Review of an antibody Fv designed against NADH dehydrogenase subunit E

The target was NADH dehydrogenase subunit E from Clostridia, possibly a single domain of it: MKVQICIGSSCHLRGSETIVKTFNRLLKEEKLEAQVELCGSFCMGACSKGVSVKIGENIYHVKPEDAEDFFREVIRKEAAR

The starting Fv (chains H: and L:, each numbered sequentially; target residues carry no prefix) was: VH: QVQLQESGPGLVKPSETLSLTCTVSGFSVSGSYWHWVRQAPGKGLEWLGVIFSVGLTQYNTPFTSRLTISVDTSKNQFSLKLSSVTAADTAVYYCAREDDDALSHWGQGTLVTVSS VL: EIVLTQSPDFQSVTPKEKVTITCRASQSVRNYLHWYQQKPDQSPKLLIKHVTELVSGIPSRFSGSGSGTDFTLTINSLEAEDAATYYCQQQFGDSLTFGQGTKLEIK

Structure prediction before any mutation:
């Protein structure tokens, strides 16, 4: 599955780098690297609510401090389907 | 002053992998977004993909199965690999730096010809 | 994919005339629309970013306008050195696309 993370200027200022590092670490720890591909996207709007993360047709706004919980509650569950 | 310079073979055989490197000077490759764009002879500009310094990428849809963009921070370079090339991949290849959502700095371009 | 359609494809123009090039997006790209100039055998050169922001060092005869899906590049007294191909470019969401280009030649 693909997880798209916004790499636009606004999302960069809101911690997209931290979110990418956290997701990569958790993918390795949970051995999900074969099931989940991280990729970037350009600005998707509404970056003031957090870094935009797209999975399928769903767009989420993730703050750096919530990255681990988001991974476990959303990404890991979607990878198990 | 940020400068970009493409390098790599000018001739690639069909079915092989096209491999190019962009050397960045005057700016850290870790500090920006880096793009590859190509232009077939007499044609318009075609975006291939982008890499953010932490290894996150986005590729243009037709290229997702053939394209890899990577960064080498120790050499201050980023690279393109395009597998399984055909004559349709003959083009001038540009590397470019994204600044403030726009492609502000471009390399001079390198012609790659796919021919037997 | 967001398609950018430029008009015209080609225009032959007289020096000192006003030139207008249009770019229409198939979906809204908000203000993530930029303009480039490419002279023969040269790299593209950024002219205008975010629809209206003139890049440092670009002559003030160049201007941009529009929003959403309809955008315009204006050259307000064409000079001989402005003979080139002009591209609009968007990067909104999951795509980056260029218009097909508009070639300007001097009569």
């Amino acid at each position: 599955m693909k997880v798209q993370i916004c790499i636009g200027s606004s999302c960069h200022l809101r911690g997209s780098e931290t979110i990418v590092k956290t997701f990569n670490r958790l993918l390795k720890e949970e051995k999900l690297e074969a099931q989940v591909e991280l990729c970037g996207s350009f600005c998707m709007g509404a970056c003031s609510k957090g870094v935009s993360v797209k999975i399928g047709e769903n767009i989420y706004h993730v703050k750096p401090e919530d990255a681990e919980d988001f991974f476990r509650e959303v990404i890991r569950k979607e990878a198990a389907r | 002053q940020v400068q970009l310079q493409e390098s790599g073979p000018g001739l690639v055989k069909p079915s092989e992998t096209l491999s190019l490197t962009c050397t960045v000077s005057g700016f850290s490759v870790s500090g920006s977004y880096w793009h590859w764009v190509r232009q077939a002879p007499g044609k318009g500009l075609e975006w291939l993909g982008v890499i953010f310094s932490v290894g996150l990428t986005q590729y243009n849809t037709p290229f997702t199965s053939r394209l890899t963009i990577s960064v080498d921070t120790s050499k201050n370079q980023f690279s393109l690999k395009l597998s399984s090339v055909t004559a349709a991949d003959t083009a001038v290849y540009y590397c470019a730096r994204e600044d403030d959502d726009a492609l502000s700095h471009w390399g001079q371009g390198t012609l790659v010809t796919v021919s037997s | 994919e967001i398609v950018l359609t430029q008009s015209p494809d080609f225009q032959s123009v007289t020096p000192k005339e006003k030139v207008t090039i249009t770019c229409r997006a198939s979906q809204s790209v908000r203000n993530y629309l930029h303009w480039y100039q490419q002279k023969p055998d040269q790299s593209p050169k950024l002219l205008i970013k975010h629809v209206t922001e003139l890049v440092s060092g670009i002559p003030s005869r160049f201007s941009g306008s529009g929003s959403g899906t309809d955008f315009t590049l204006t050259i307000n007294s064409l000079e001989a050195e402005d003979a080139a191909t002009y591209y609009c470019q968007q990067q909104f969401g999951d795509s980056l696309t260029f218009g097909q280009g508009t070639k300007l030649e001097i009569k």

All structures and effects on binding were computed, and none has been tested by experiment.

With H:Gln58Asn introduced, the predicted verdict for binding was improvement. This CDR-H2 glutamine had rested against target Gly40, whereas asparagine, one methylene shorter, only grazed Gly40, Ser41 and Phe42. The shorter amide may have fitted more easily beside that target strand, although no new bond accounted for the gain. This candidate became the baseline.

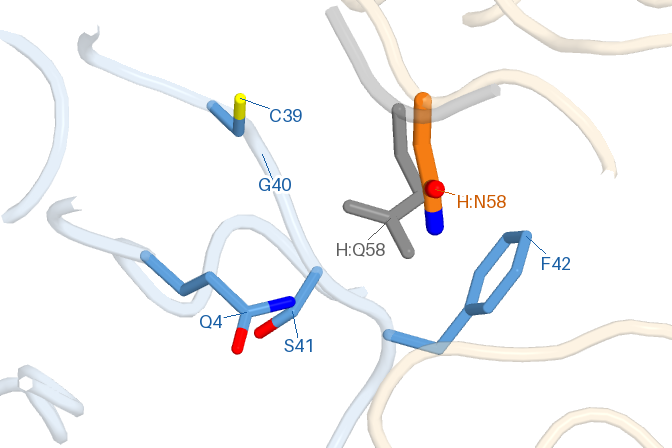
H:Gln58Asn, with the old side chain in gray, the new one in orange, and target Gln4, Cys39, Gly40, Ser41 and Phe42 in blue. Throughout, dashed lines are the polar contacts of just the one model drawn; the text counts only contacts that most of the models share.

H:Glu98Met in CDR-H3 made a binder predicted to be on par with the baseline. Glutamate had hydrogen-bonded to target Ser9, while methionine lay against Phe42. L:Gly93 gained a backbone hydrogen bond to Ser41, but H:Val50 lost contact with Phe42 and H:Leu56 with Ile7. Gains and losses plausibly cancelled, and the mutation was not kept.

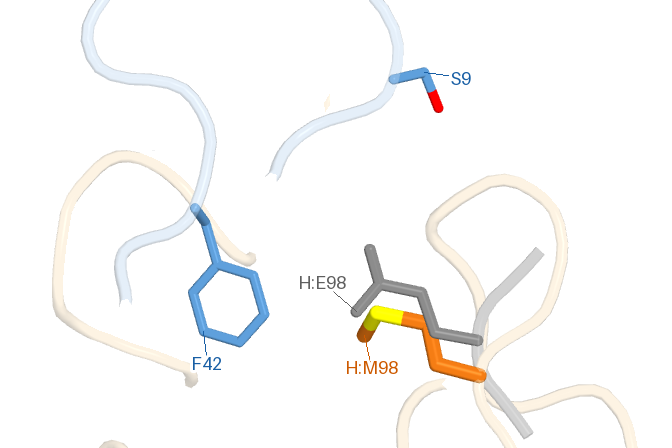
H:Glu98Met beside target Ser9 and Phe42.

The H:Asp100His + L:Phe92Val mutations compromised predicted affinity for the target. In CDR-H3, the aspartate had brushed Ser9, and histidine found no steady partner. In CDR-L3, the phenylalanine had leaned on Met44, whereas valine only skimmed Phe42 and Cys43. Losing the contact between ring and methionine was a plausible cost, but neither mutation was tested alone. Both were dropped.

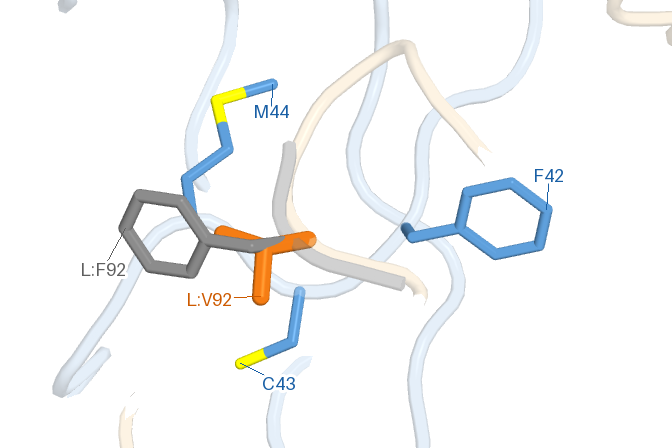
L:Phe92Val with target Phe42, Cys43 and Met44.

Introduced into CDR-H2, H:Thr57Ser gave a lower computed affinity. Both residues made the same main-chain hydrogen bond with target Gly40. Elsewhere, H:Phe52 lost its contacts with Ser41 and Phe42, while L:Asp94 gained a hydrogen bond to Gln4. Threonine's branched side chain favors an extended backbone and may have helped hold the loop in shape. The baseline retained it.

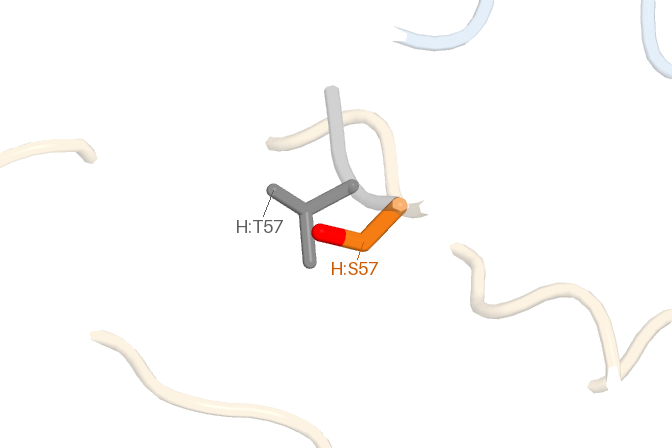
H:Thr57Ser, with no target residue near enough to be drawn.

For H:His35Trp + H:Val54Trp, the modelled verdict was severe impairment. The CDR-H1 histidine had contacted target Phe42, and the CDR-H2 valine had sat against the helix residues Glu17 and Val20. The candidate could not be placed reliably on the target, so its contacts were unknown. Either bulky indole might have crowded the interface, and the pair was discarded.

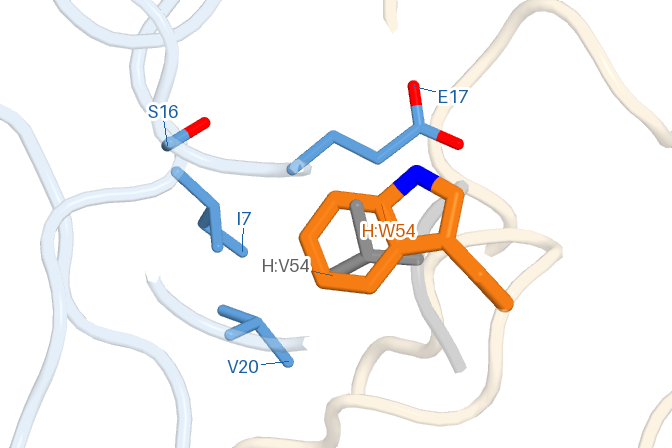
H:Val54Trp near target Ile7, Ser16, Glu17 and Val20.

A binder carrying H:Tyr33Phe was expected to match the baseline. This CDR-H1 tyrosine had hydrogen-bonded to the backbone of target Ile7 and touched Ile7, Gly8 and Leu13. Phenylalanine, lacking the hydroxyl, kept only the nonpolar contact with Ile7, and H:Phe52 lost touch with Phe42. The hydroxyl apparently brought little net benefit on a ring of this size. The baseline was unchanged.

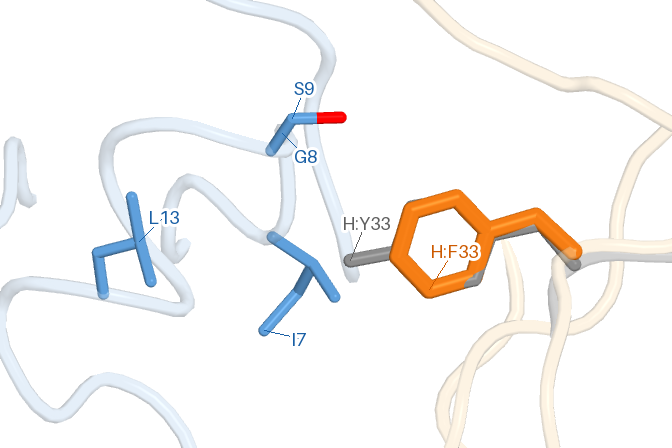
H:Tyr33Phe with target Ile7, Gly8, Ser9 and Leu13.

The H:Phe52Tyr mutation spared predicted affinity. Phenylalanine at this CDR-H2 position had spanned target Ile7, Gly40, Ser41 and Phe42, while the more polar tyrosine retained only Ile7. A new hydrogen bond from L:Asp94 to Gln4 may have compensated, or Ile7 may have been the contact that mattered most. The mutation was not carried forward.

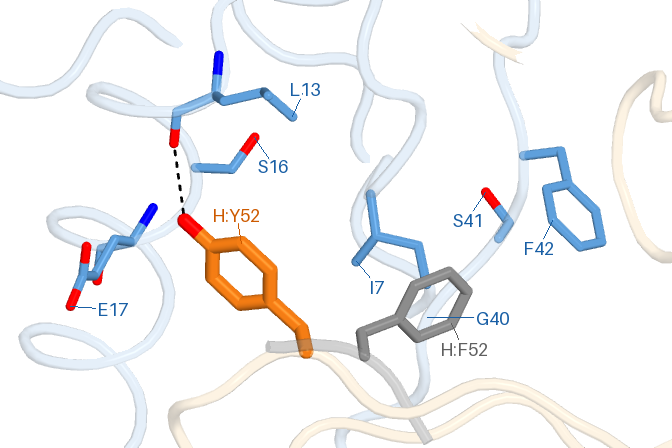
H:Phe52Tyr among target residues including Ile7, Gly40, Ser41 and Phe42.

Placed in CDR-L3, L:Gly93Ser gave a far weaker computed affinity. Glycine had paired its backbone with those of target Phe42 and Cys43 through hydrogen bonds, and the serine candidate yielded no trustworthy model of the complex. Such a close approach probably depended on glycine's lack of a side chain, or on backbone angles that other residues adopt poorly. Glycine stayed.

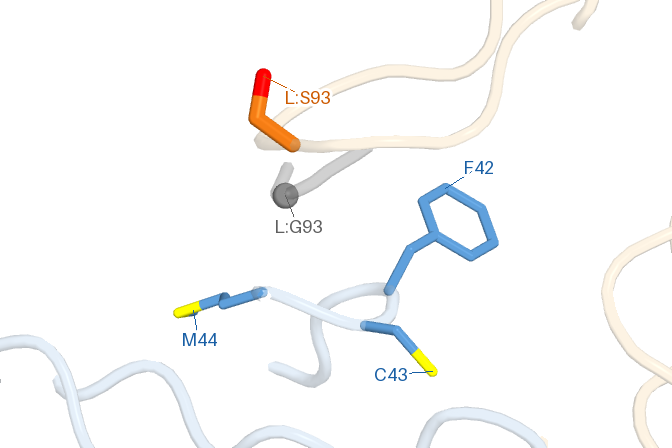
L:Gly93Ser laid onto the earlier design's pose, beside target Phe42, Cys43 and Met44.

With H:His35Phe introduced, the predicted verdict was no change. Histidine and phenylalanine both rested against target Phe42, suggesting that this CDR-H1 site could use a single flat ring with or without polar nitrogens. Whether the larger tryptophan had been too much remained open, since it had come with another mutation. The baseline kept histidine.

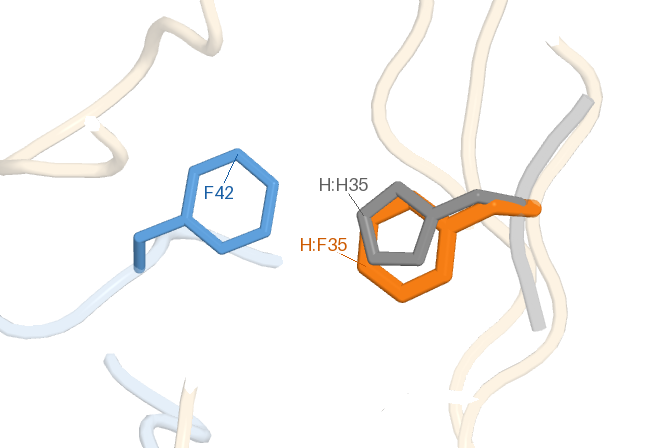
H:His35Phe next to target Phe42.

H:Val54Ile + H:Asp101Leu made a binder predicted to be much poorer than the baseline. The CDR-H2 valine had met Glu17 and Val20, and the CDR-H3 aspartate had held Ser9 through backbone and side-chain hydrogen bonds. No dependable binding arrangement emerged for the pair. Leucine's side chain cannot hydrogen-bond, and isoleucine may have crowded the helix, but their effects could not be separated. Neither was kept.

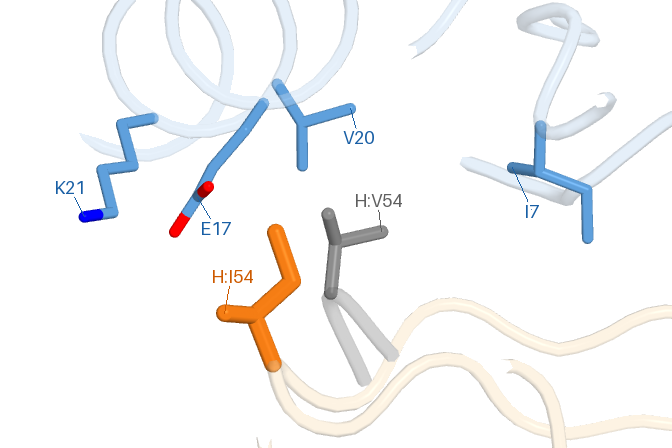
H:Val54Ile with target Ile7, Glu17, Val20 and Lys21.

The H:Thr57Ser + H:Asn58His mutations sharply compromised modelled affinity. In the baseline, these CDR-H2 neighbors had supplied the main-chain bond to Gly40 and light contact from Gly40 to Phe42. After mutation, the Fv's position on the target was uncertain. Serine alone had cost less, so histidine probably added to the damage, perhaps through bulk where shortening glutamine had helped. The candidate was set aside.

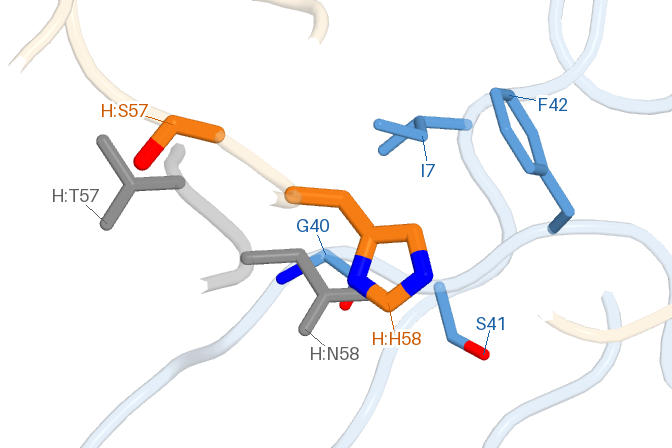
H:Thr57Ser + H:Asn58His near target Ile7, Gly40, Ser41 and Phe42.

Introduced alone into CDR-H3, H:Asp101Ile gave a reduced predicted affinity. Isoleucine preserved the backbone hydrogen bond to target Ser9 and lay against that residue, but could not replace the bond made by the carboxylate. L:Asp94 gained a hydrogen bond to Gln4 without rescuing the candidate. Ser9 seemed to prefer a polar partner here, consistent with the earlier leucine candidate, and aspartate remained.

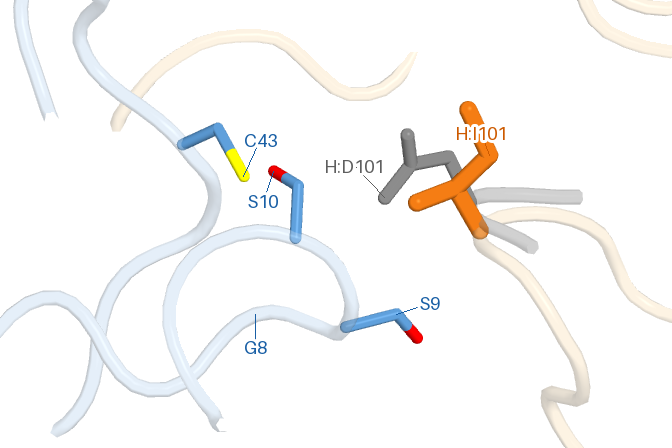
H:Asp101Ile beside target Gly8, Ser9, Ser10 and Cys43.

For L:Asp94Tyr in CDR-L3, the computed verdict was unchanged binding. In the baseline, aspartate had made only glancing contact with Gln4, Ser41, Phe42 and Lys54. Tyrosine settled against Gln4, Ser41, Met44 and Lys54, while L:Tyr32 reached Met44 and hydrogen-bonded to the Gly45 backbone. Removing a negative charge near Lys54 may have offset the added contact. The mutation was not adopted.

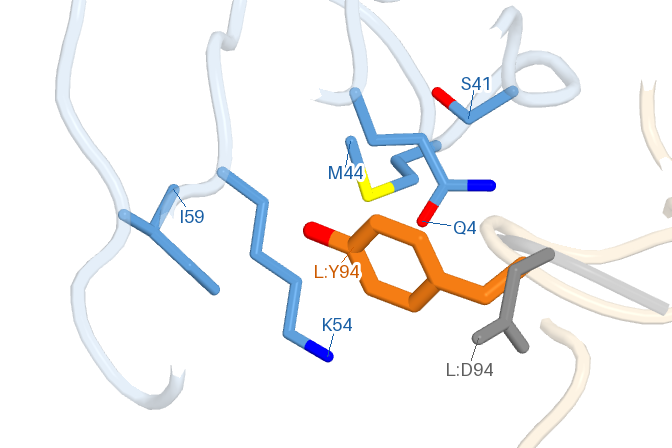
L:Asp94Tyr with target Gln4, Ser41, Met44, Lys54 and Ile59.

A binder with H:Phe52Met + L:Ser95Tyr was predicted to be about as good as the baseline. Methionine in CDR-H2 kept Ile7 but gave up Gly40, Ser41 and Phe42, as tyrosine had. In CDR-L3, serine had grazed Phe42, and its replacement grazed Lys2 as well. H:Val54 gained contact with Lys21 and L:Phe92 with Cys43, and H:Asn58 hydrogen-bonded to the Gly40 backbone. These additions may have balanced the losses, and the baseline stood.

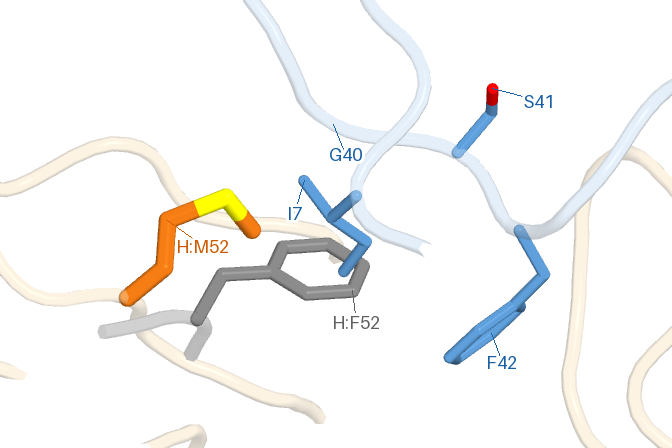
H:Phe52Met beside target Ile7, Gly40, Ser41 and Phe42.

The H:Leu56Phe mutation weakened predicted affinity. This CDR-H2 leucine had nestled among target Ile5, Ile7, Val20, Leu38, Cys39 and Gly40. Phenylalanine reached all but Ile5, and neighboring H:Thr57 lost its main-chain bond with Gly40. New contacts from H:Glu98 and H:Asp100 to Ser9 did not make up the difference. The rigid ring probably fitted this hydrophobic patch less well and displaced the adjacent backbone, so leucine was retained.

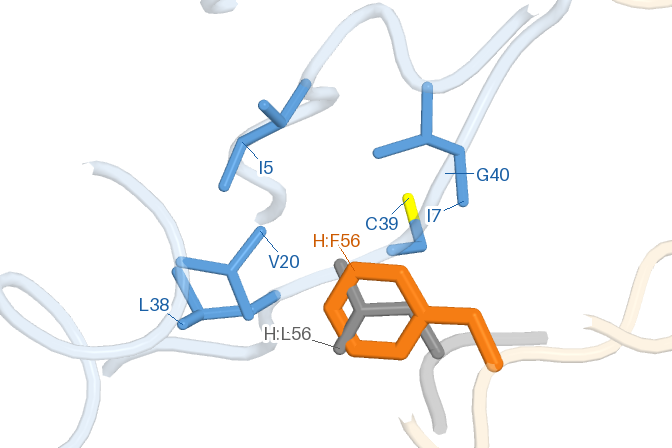
H:Leu56Phe among target Ile5, Ile7, Val20, Leu38, Cys39 and Gly40.

Introduced into CDR-H1, H:Tyr33His gave an improved computed affinity. Histidine kept the hydrogen bond to the Ile7 backbone while shedding tyrosine's packing against Ile7, Gly8 and Leu13, and H:Asn58 gained a hydrogen bond to the Gly40 backbone. Since phenylalanine had been neutral, the benefit may have come from making the Ile7 bond with a more compact ring. This candidate became the baseline, with H:Asn58 still in place.

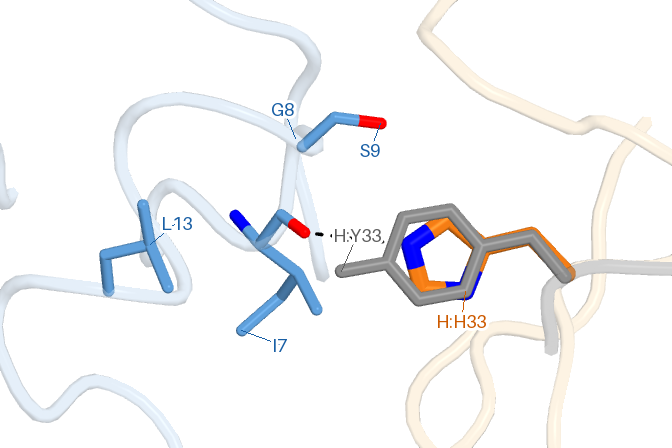
H:Tyr33His with target Ile7, Gly8, Ser9 and Leu13.

With H:Ser53Asp + L:Arg30Glu introduced, the predicted verdict was better binding. In CDR-H2, serine had brushed target His12, and aspartate brushed Ile7 instead. In CDR-L1, arginine had skimmed Met44, Gly45 and Ala46, and glutamate skimmed only Gly45. L:Phe92 gained contact with Cys43 and Gly45, and L:Gly93 formed a backbone hydrogen bond to Ser41, while H:Asn58 lost its bond to Gly40. Added negative charge or a closer seating of CDR-L3 might have explained the gain, but neither mutation could be credited alone. Both were kept.

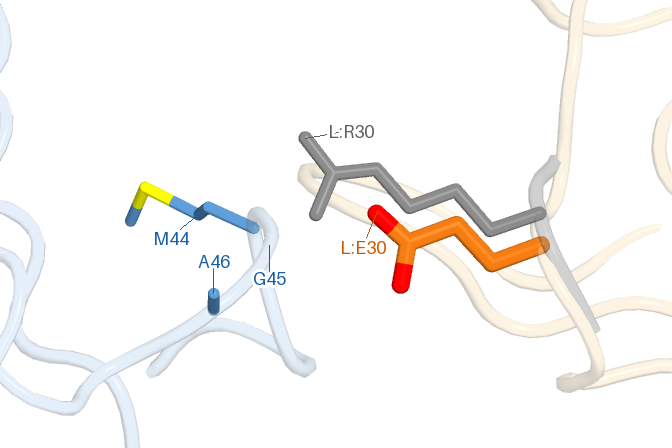
L:Arg30Glu near target Met44, Gly45 and Ala46.

The best design overall carried H:Tyr33His + H:Ser53Asp + H:Gln58Asn + L:Arg30Glu. It was predicted to bind far better than the starting Fv, with a confidently modelled interface.

Its sequence was: VH: QVQLQESGPGLVKPSETLSLTCTVSGFSVSGSHWHWVRQAPGKGLEWLGVIFDVGLTNYNTPFTSRLTISVDTSKNQFSLKLSSVTAADTAVYYCAREDDDALSHWGQGTLVTVSS VL: EIVLTQSPDFQSVTPKEKVTITCRASQSVENYLHWYQQKPDQSPKLLIKHVTELVSGIPSRFSGSGSGTDFTLTINSLEAEDAATYYCQQQFGDSLTFGQGTKLEIK

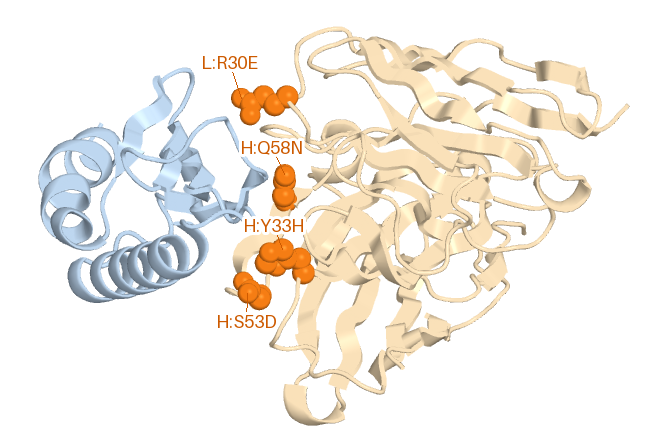
The whole final complex, with the target in pale blue, the binder in pale orange and the side chains that differ from the start as orange spheres.

Taken together, the predictions favored a binder that surrounded target Phe42 and hydrogen-bonded to the backbone around it. H:His35, H:Trp47, H:Val50, H:Phe52, L:Gln91 and L:Leu96 enclosed that residue, while H:Thr57 paired with Gly40 and L:Gly93 with Phe42 and Cys43. Threonine and glycine were preferred over serine at those sites, even though the bonds came from the main chain. The hydrophobic patch around Ile5, Val20 and Leu38 suited the aliphatic H:Leu56, with the small H:Val54 alongside. The Ile7 backbone suited the compact polar ring of H:His33, and Ser9 suited the carboxylate of H:Asp101. The best model also had the short amide H:Asn58, the aromatic L:Phe92 over Met44, L:Asp94 in a salt bridge with Lys54, and the acidic pair H:Asp53 and L:Glu30 at the margins.

The predictions argued against a side chain at L:93, serine at H:57, an aromatic ring at H:56 and an aliphatic residue at H:101. Tryptophan at H:35, larger residues at H:54, histidine at H:58 or H:100, and valine at L:92 deserved caution, although each was seen only in a pair. H:52, H:98 and L:94 tolerated the replacements tried, without benefit. Overall, predicted affinity favored compact polar changes around a preserved core over added hydrophobic bulk.